The target is a mechanosensitive ion channel from Methanoculleus, and the sequence used here may represent just one domain of it. The site combines a helical surface, where charged side chains surround a small hydrophobic patch, with a neighbouring loop and strand.

Target sequence: MVTLPNSKVSSSVIVNYALPDVKLKIKIPISAAYGSDIKRVKEILIEIGCEAAARSKYVLSDPAPSAYFLEFGASSLDFMLIIWARAFNLAWDVQDYVNTRVYERFAEEGIEIPFPQMDVHMRE

Starting nanobody: QVQLQESGGGLVQPGGSLRLSCAASGDVSRIHIMGWYRQSPGKQRELVATINNRGRTVHVYSVKGRFTISRENAKNAWYLQMNSLKPEDTGVYYCHAIVGYTGTSWGQGTQVTVSS

Predicted complex (target, then binder):
Amino acid sequence: MVTLPNSKVSSSVIVNYALPDVKLKIKIPISAAYGSDIKRVKEILIEIGCEAAARSKYVLSDPAPSAYFLEFGASSLDFMLIIWARAFNLAWDVQDYVNTRVYERFAEEGIEIPFPQMDVHMRE
Amino acid sequence: QVQLQESGGGLVQPGGSLRLSCAASGDVSRIHIMGWYRQSPGKQRELVATINNRGRTVHVYSVKGRFTISRENAKNAWYLQMNSLKPEDTGVYYCHAIVGYTGTSWGQGTQVTVSS
């Protein structure tokens, strides 16, 4: 039996607490029904991006939000809202806010989105 | 191409008021959202307020109730009325336009200094 000595490895990691700010691009997909006003949808998405920046210290104001109409989907017009955030693992909170505001604003403007399909299963 | 020019900055005592103006020229029909941003000394540029083509506004919490963004369509002009100014409002204020949904245009900035 060969016994190797335990090497005492002391990994002294100098942590720089002044880490550079990293801008995280958050891509939020949004769908609207065919027949929707594409320009109006993009306006609403940009407005919601600005709201997110005004209400959350984690969402950057610069760069500004942008909205793209990406494609004609099988059953929807598919858009992308791009907003920027600090390098956190909090993108879900921002996406939740944006999706909620999209739902509210689309209702106000008469823009339809598909309701999510949900499978309901009785757990035993 | 959209060009933006700010005016109305200056030195004011705490509790005072200023009205910033932003004049837009060029392809102004492509402007969808106008905003005011500010950059305090040593900080990143940050949003202050926005207004869309239908008059809907958003203000950050630190200025809500004190600042009001507005627009004058006939003049292609946007305004930021700043009341109850505080030293922390000191900075360079920029007019900003979201153009064509993916582009932006910035003004040169106007200095606002709040001090006794």

Nothing here has been tested at the bench: all structures and all effects on binding are computed predictions. Residues are numbered sequentially along each chain, without an antibody numbering scheme. Each candidate is made from the best design so far, called the current lead, and compared with it. Edits always refer to the nanobody.

## Candidate 1: N52K

N52K is predicted to be very harmful. In the starting design, Asn52 of CDR2 lies against the target's Glu47 and hydrogen-bonds to it. Lysine might seem a natural partner for glutamate, but the model finds no reliable binding pose. The side chain may be too long for a partner already so close.

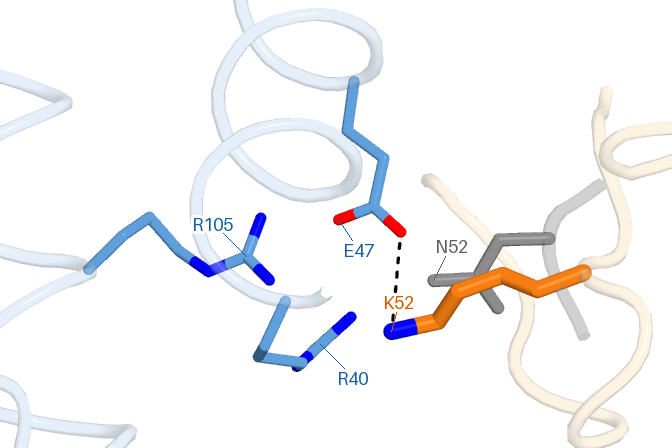
N52K beside target Arg40, Glu47 and Arg105, with the old side chain in gray, the new one in orange and target residues in blue. Throughout, dashed lines are the polar contacts of just the one model drawn; the text counts only contacts that most of the models share.

## Candidate 2: R54H and Y101D

Together, R54H and Y101D score far below the current lead. Arg54 in CDR2 rests against the target's Arg40 despite their like charges. Tyr101 in CDR3 covers target Lys39, Lys42 and Ile46, and its backbone hydrogen-bonds to that of Ala67. Aspartate offers the lysines an opposite charge but gives up the ring's broad surface. No dependable pose emerges, and either edit could be responsible.

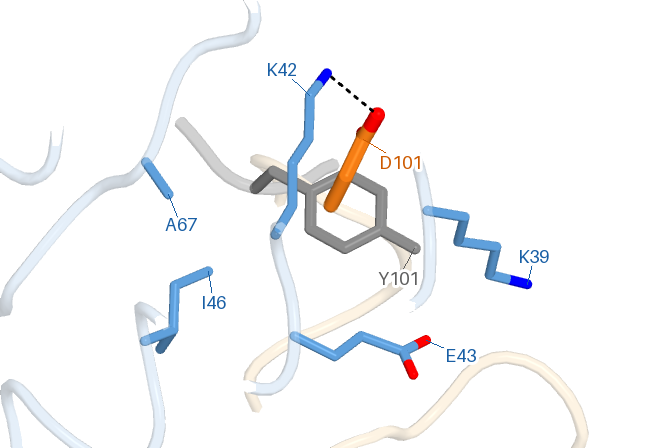
Y101D with target Lys39, Lys42, Glu43, Ile46 and Ala67.

## Candidate 3: N52H and Y101F

The pairing of N52H with Y101F is predicted to be harmful. His52 keeps the hydrogen bond to target Glu47, while Phe101 retains the tyrosine's contacts and adds Glu43. The nanobody's Arg56 also gains a salt bridge to Glu47. These contacts do not explain the decline, so the starting design remains the current lead.

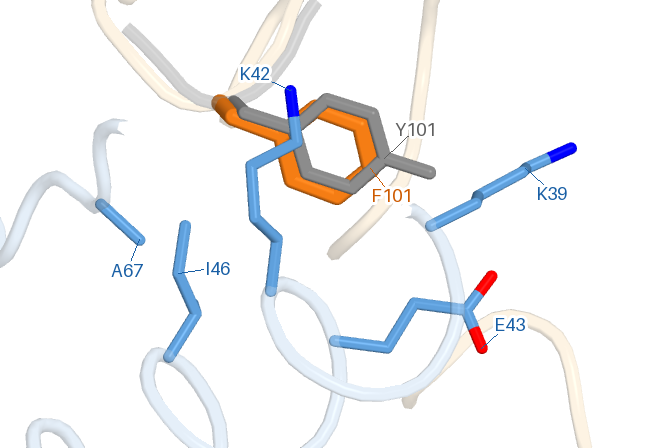
Y101F with target Lys39, Lys42, Glu43, Ile46 and Ala67.

## Candidate 4: Y101L

Y101L scores below the current lead, and its placement on the target is uncertain. Leucine is hydrophobic but lacks a flat ring, which probably makes it a poorer surface for the long carbon chains of target Lys39 and Lys42.

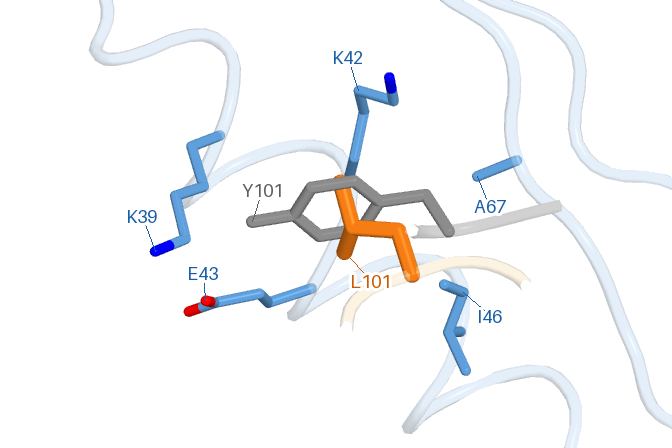
Y101L with target Lys39, Lys42, Glu43, Ile46 and Ala67.

## Candidate 5: H32N

H32N is predicted to be helpful, and this candidate becomes the current lead. His32 in CDR1 only grazes target Glu43, and the smaller Asn32 brushes both Glu43 and Ile46. Meanwhile, the nanobody's Ile98 and Tyr101 lose their packing on Ile46. The loops may settle more comfortably, but the contacts offer no clear reason for the gain.

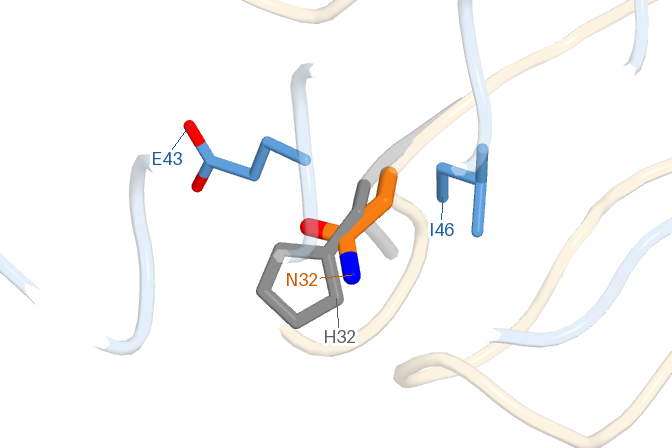
H32N with target Glu43 and Ile46.

## Candidate 6: Y101L

On the Asn32 background, Y101L scores far below the current lead. Tyr101 now packs against target Lys39, Lys42 and Glu43, still with its backbone bond to Ala67. Leucine again yields no trustworthy pose, suggesting that hydrophobicity alone is not enough here.

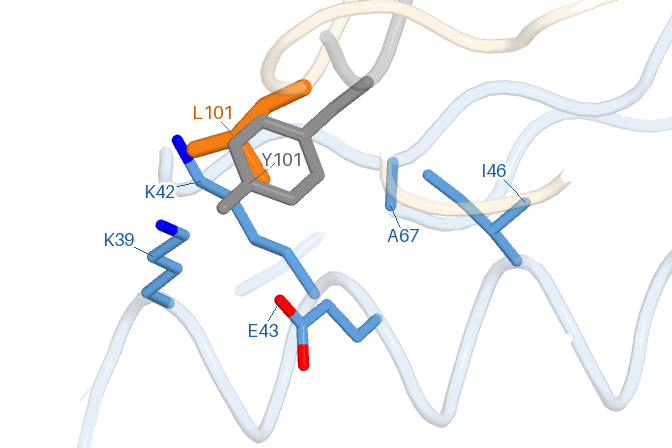
Y101L on the Asn32 background, with target Lys39, Lys42, Glu43, Ile46 and Ala67.

## Candidate 7: N52W and R56I

Combining N52W and R56I in CDR2 is predicted to be harmful. Trp52 spreads over target Glu47 and Glu51 but drops the hydrogen bond. Ile56 has no lasting contact, whereas arginine packed on target Arg105 and formed a salt bridge with Glu108.

The nanobody's Thr50 and Val58 also come away from Cys50 and Glu51 respectively, although its Arg54 gains a salt bridge to Glu109. Added bulk and lost charge are both plausible causes, and this candidate cannot separate them.

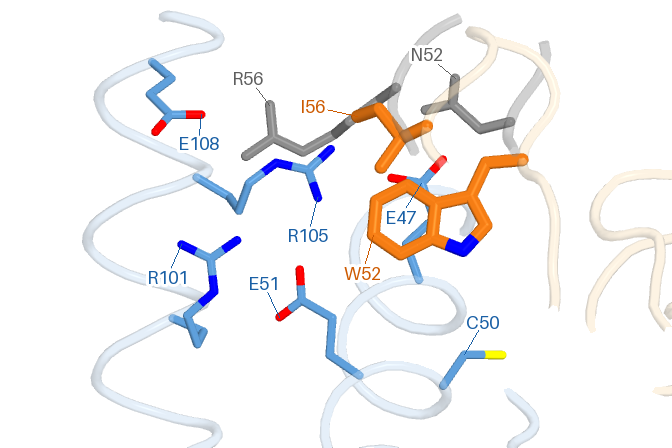
N52W and R56I with target Glu47, Cys50, Glu51, Arg101, Arg105 and Glu108.

## Candidate 8: R54P

With R54P, the candidate falls far below the current lead and has no convincing pose. Proline removes the like-charge pairing with target Arg40, but it also removes the packing there and restricts the backbone. Distortion of CDR2 is one possible explanation.

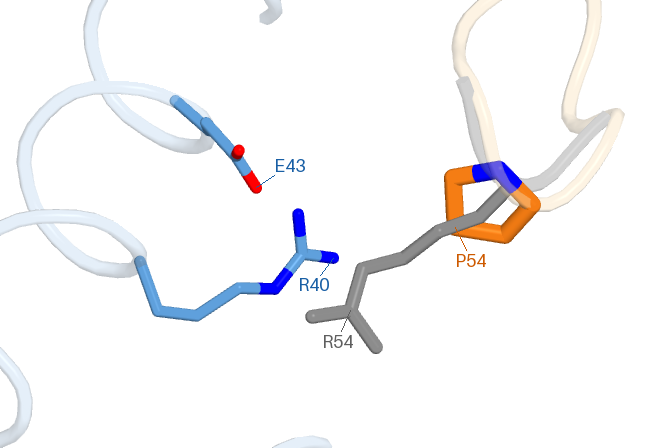
R54P with target Arg40 and Glu43.

## Candidate 9: T102D

The prediction for T102D is a harmful one. Thr102 in CDR3 lies against Ser66 and Tyr68 of the target strand, and aspartate keeps only Tyr68. The nanobody's Ile33 loses target Cys50, while Ile98 and Tyr101 regain Ile46. A neutral, branched side chain appears to suit this uncharged stretch better than a carboxylate.

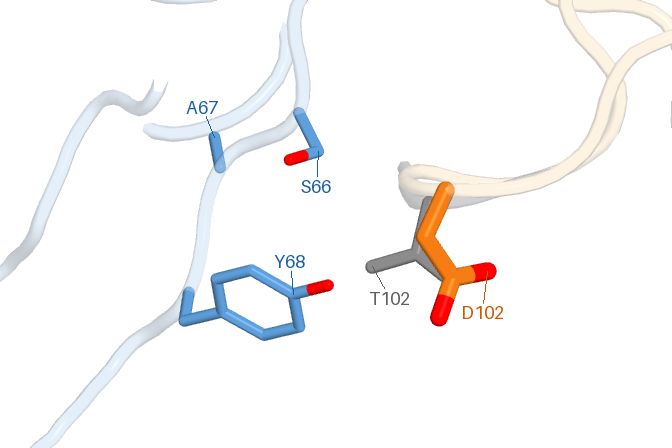
T102D with target Ser66, Ala67 and Tyr68.

## Candidate 10: T104I

T104I is predicted to be strongly harmful. Thr104 in CDR3 is only just in reach of target Ala64. Isoleucine packs against it, but the nanobody's Ile98 loses Pro65. The larger side chain may shift CDR3, so that a new contact comes at its neighbour's expense.

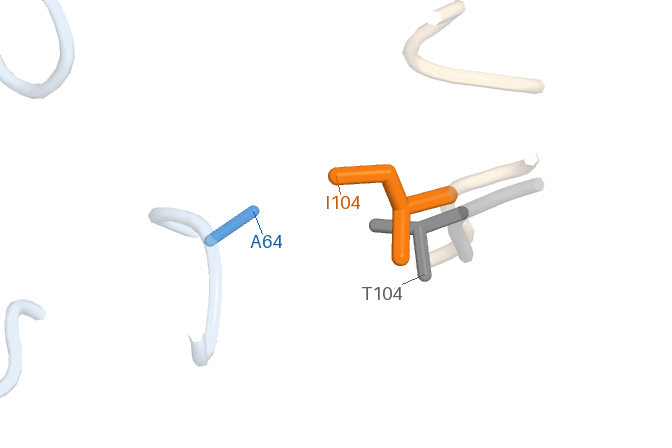
T104I with target Ala64.

## Candidate 11: I98L

I98L scores far below the current lead. Ile98 in CDR3 sits on Ala64 and Pro65 of the target loop, whereas leucine contacts Ile46 instead. The nanobody also loses the packing of Ile33 on Cys50 and of Thr102 on Ser66, along with the hydrogen bond from framework Tyr37 to the Ser61 backbone. Since the two side chains are isomers, the position of the branch probably matters for seating the wider interface.

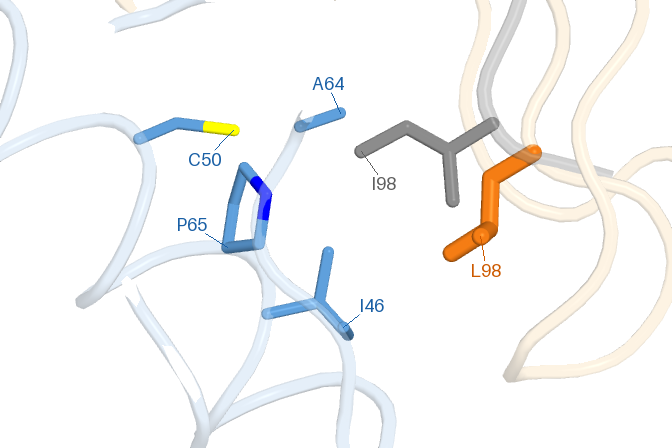
I98L with target Ile46, Cys50, Ala64 and Pro65.

## Candidate 12: I33V and Y101F

I33V with Y101F scores above the current lead, and both edits are carried forward. Ile33 in CDR1 packed on target Ile46, Glu47 and Cys50, while the shorter valine only skims Ile46 and Cys50. Phe101 preserves the tyrosine's contacts, suggesting that the hydroxyl is dispensable.

The nanobody's Arg56 leaves its packing on Arg105 and forms a salt bridge with Glu47. That bridge also appeared in candidate 3, so it does not guarantee a gain, and neither edit can take sole credit.

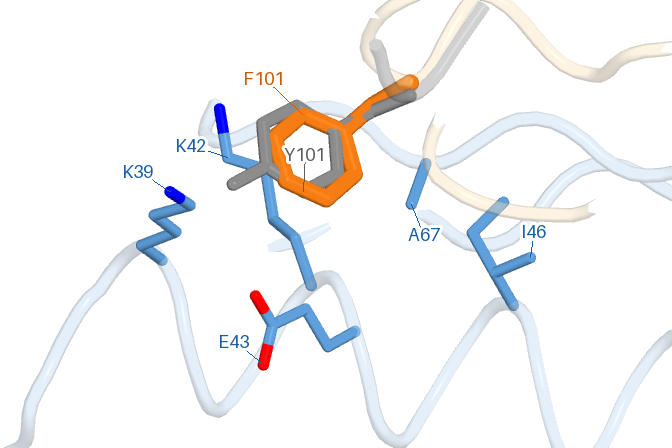
Y101F with target Lys39, Lys42, Glu43, Ile46 and Ala67.

## Candidate 13: R56Q and F101W

R56Q and F101W together are predicted to be very harmful, leaving the binding pose unresolved. Glutamine cannot reproduce the salt bridge from Arg56 to target Glu47. Tryptophan stays aromatic but may be too large for the space beside Lys39, Lys42 and Glu43. Their separate effects are unknown.

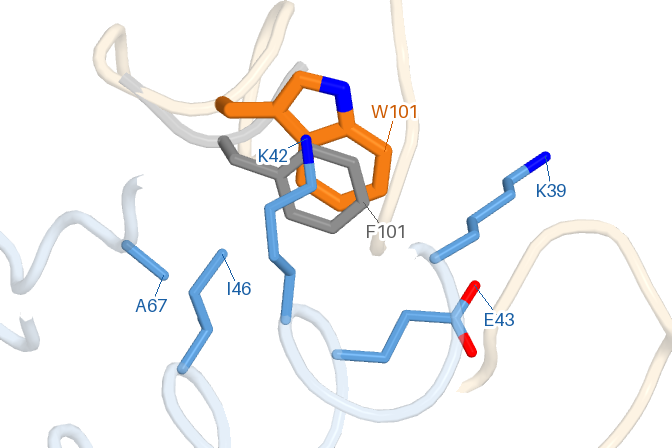
F101W with target Lys39, Lys42, Glu43, Ile46 and Ala67.

## Candidate 14: F101I

F101I lands far below the current lead. Isoleucine replaces the ring that lay on target Lys39, Lys42 and Glu43, and the model cannot place the nanobody with confidence. As with leucine, a branched aliphatic side chain seems a poor substitute for a flat face.

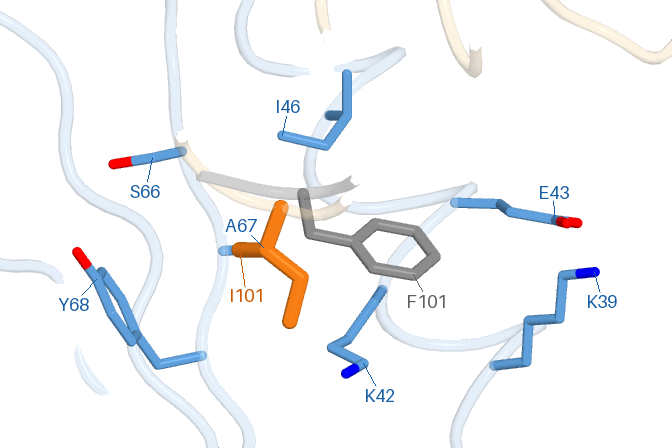
F101I laid onto the earlier design's pose, with target Lys39, Lys42, Glu43, Ile46, Ser66, Ala67 and Tyr68.

## Candidate 15: N52S

N52S is predicted to be helpful and joins the current lead. By this stage Asn52 makes only marginal contact with target Glu47, and serine restores both packing and a hydrogen bond. The nanobody's Val33 now packs on Cys50, Leu47 on Ala53 and Arg56 on Arg105, although Arg56 loses its packing on Glu47 and Trp106 leaves Asp62.

A small hydrogen-bond donor may let the surfaces fit more closely. That would be consistent with the poorer results for candidates carrying lysine, histidine or tryptophan here.

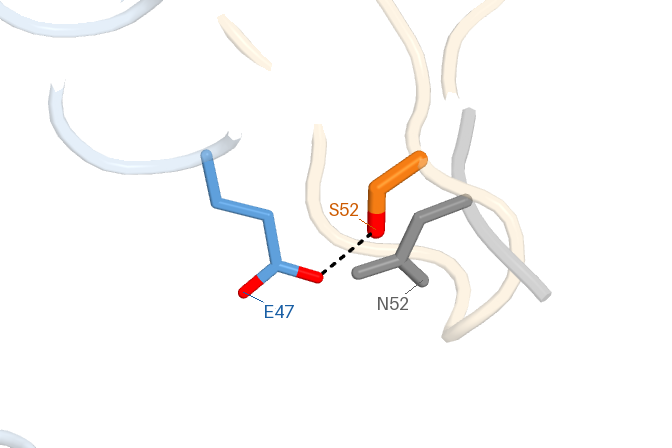
N52S with target Glu47.

## Candidate 16: T50A

T50A is predicted to be harmless, scoring about level with the current lead. Thr50 in CDR2 touches the target's Cys50, and the shorter alanine does not hold that contact. It evidently contributes little in the model, but removing it brings no advantage, so threonine stays.

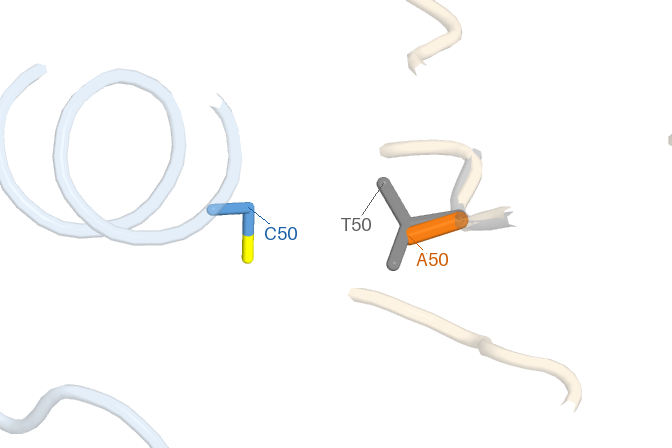
T50A with target Cys50.

## Candidate 17: T104L

T104L scores below the current lead. Leucine turns threonine's faint contact with target Ala64 into packing. In the nanobody framework, Gln44 gains a hydrogen bond to Arg86 and Trp106 returns to Asp62, but Leu47 loses its backbone hydrogen bond to Ser61. As with isoleucine, extra bulk here seems to disturb the fit along the target loop.

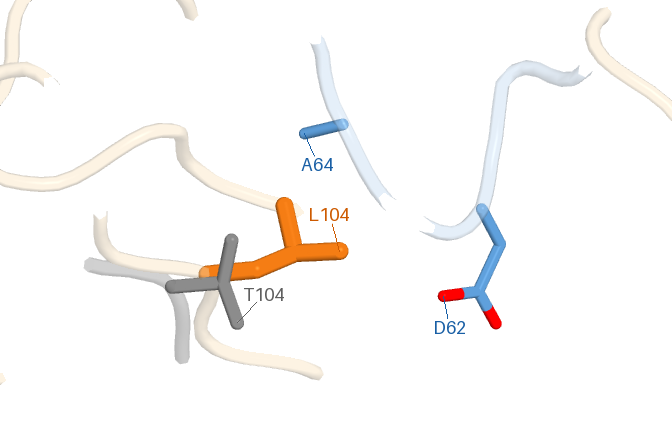
T104L with target Asp62 and Ala64.

## The resulting design

The best design is candidate 15, carrying H32N, I33V, N52S and Y101F. It scores far above the starting nanobody, and its interface is predicted with confidence.

Final nanobody: QVQLQESGGGLVQPGGSLRLSCAASGDVSRINVMGWYRQSPGKQRELVATISNRGRTVHVYSVKGRFTISRENAKNAWYLQMNSLKPEDTGVYYCHAIVGFTGTSWGQGTQVTVSS

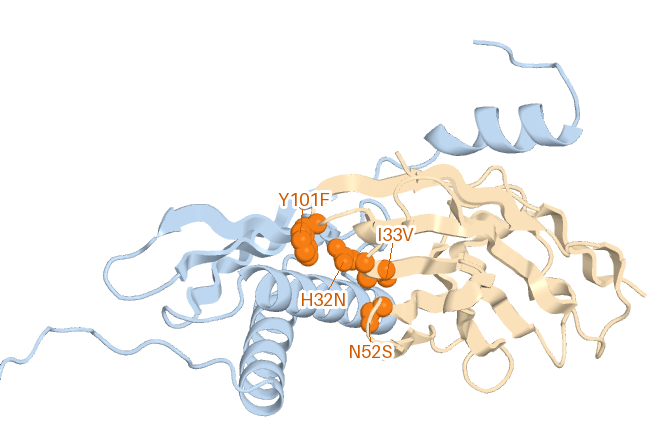
The whole final complex, with the target in pale blue, the nanobody in pale orange and the side chains that differ from the start as orange spheres.

The predictions favor a precisely shaped CDR3. At nanobody position 101, they favor a phenylalanine or tyrosine ring over target Lys39, Lys42 and Glu43, with the backbone bonded to Ala67. Isoleucine at 98 suits Ile46, Ala64 and Pro65, and threonine at 102 suits Ser66 and Tyr68. Framework Tyr37 and Leu47 hydrogen-bond to target Ser61, and losing either bond accompanies a poorer result.

Against the helical surface, the model prefers compact side chains: serine at 52 to bond with Glu47, asparagine at 32 and, tested only alongside Phe101, valine at 33. Position 50 accepts threonine or alanine. Arginines at 54 and 56 appear worth keeping despite nearby positive charges, since they reach Glu43 and the Glu47 and Glu108 pair respectively, though Arg56 was never edited alone.

The changes to avoid, on these predictions, are aliphatic replacements at 101, large side chains at 52, proline at 54, leucine at 98, aspartate at 102 and added hydrophobic bulk at 104.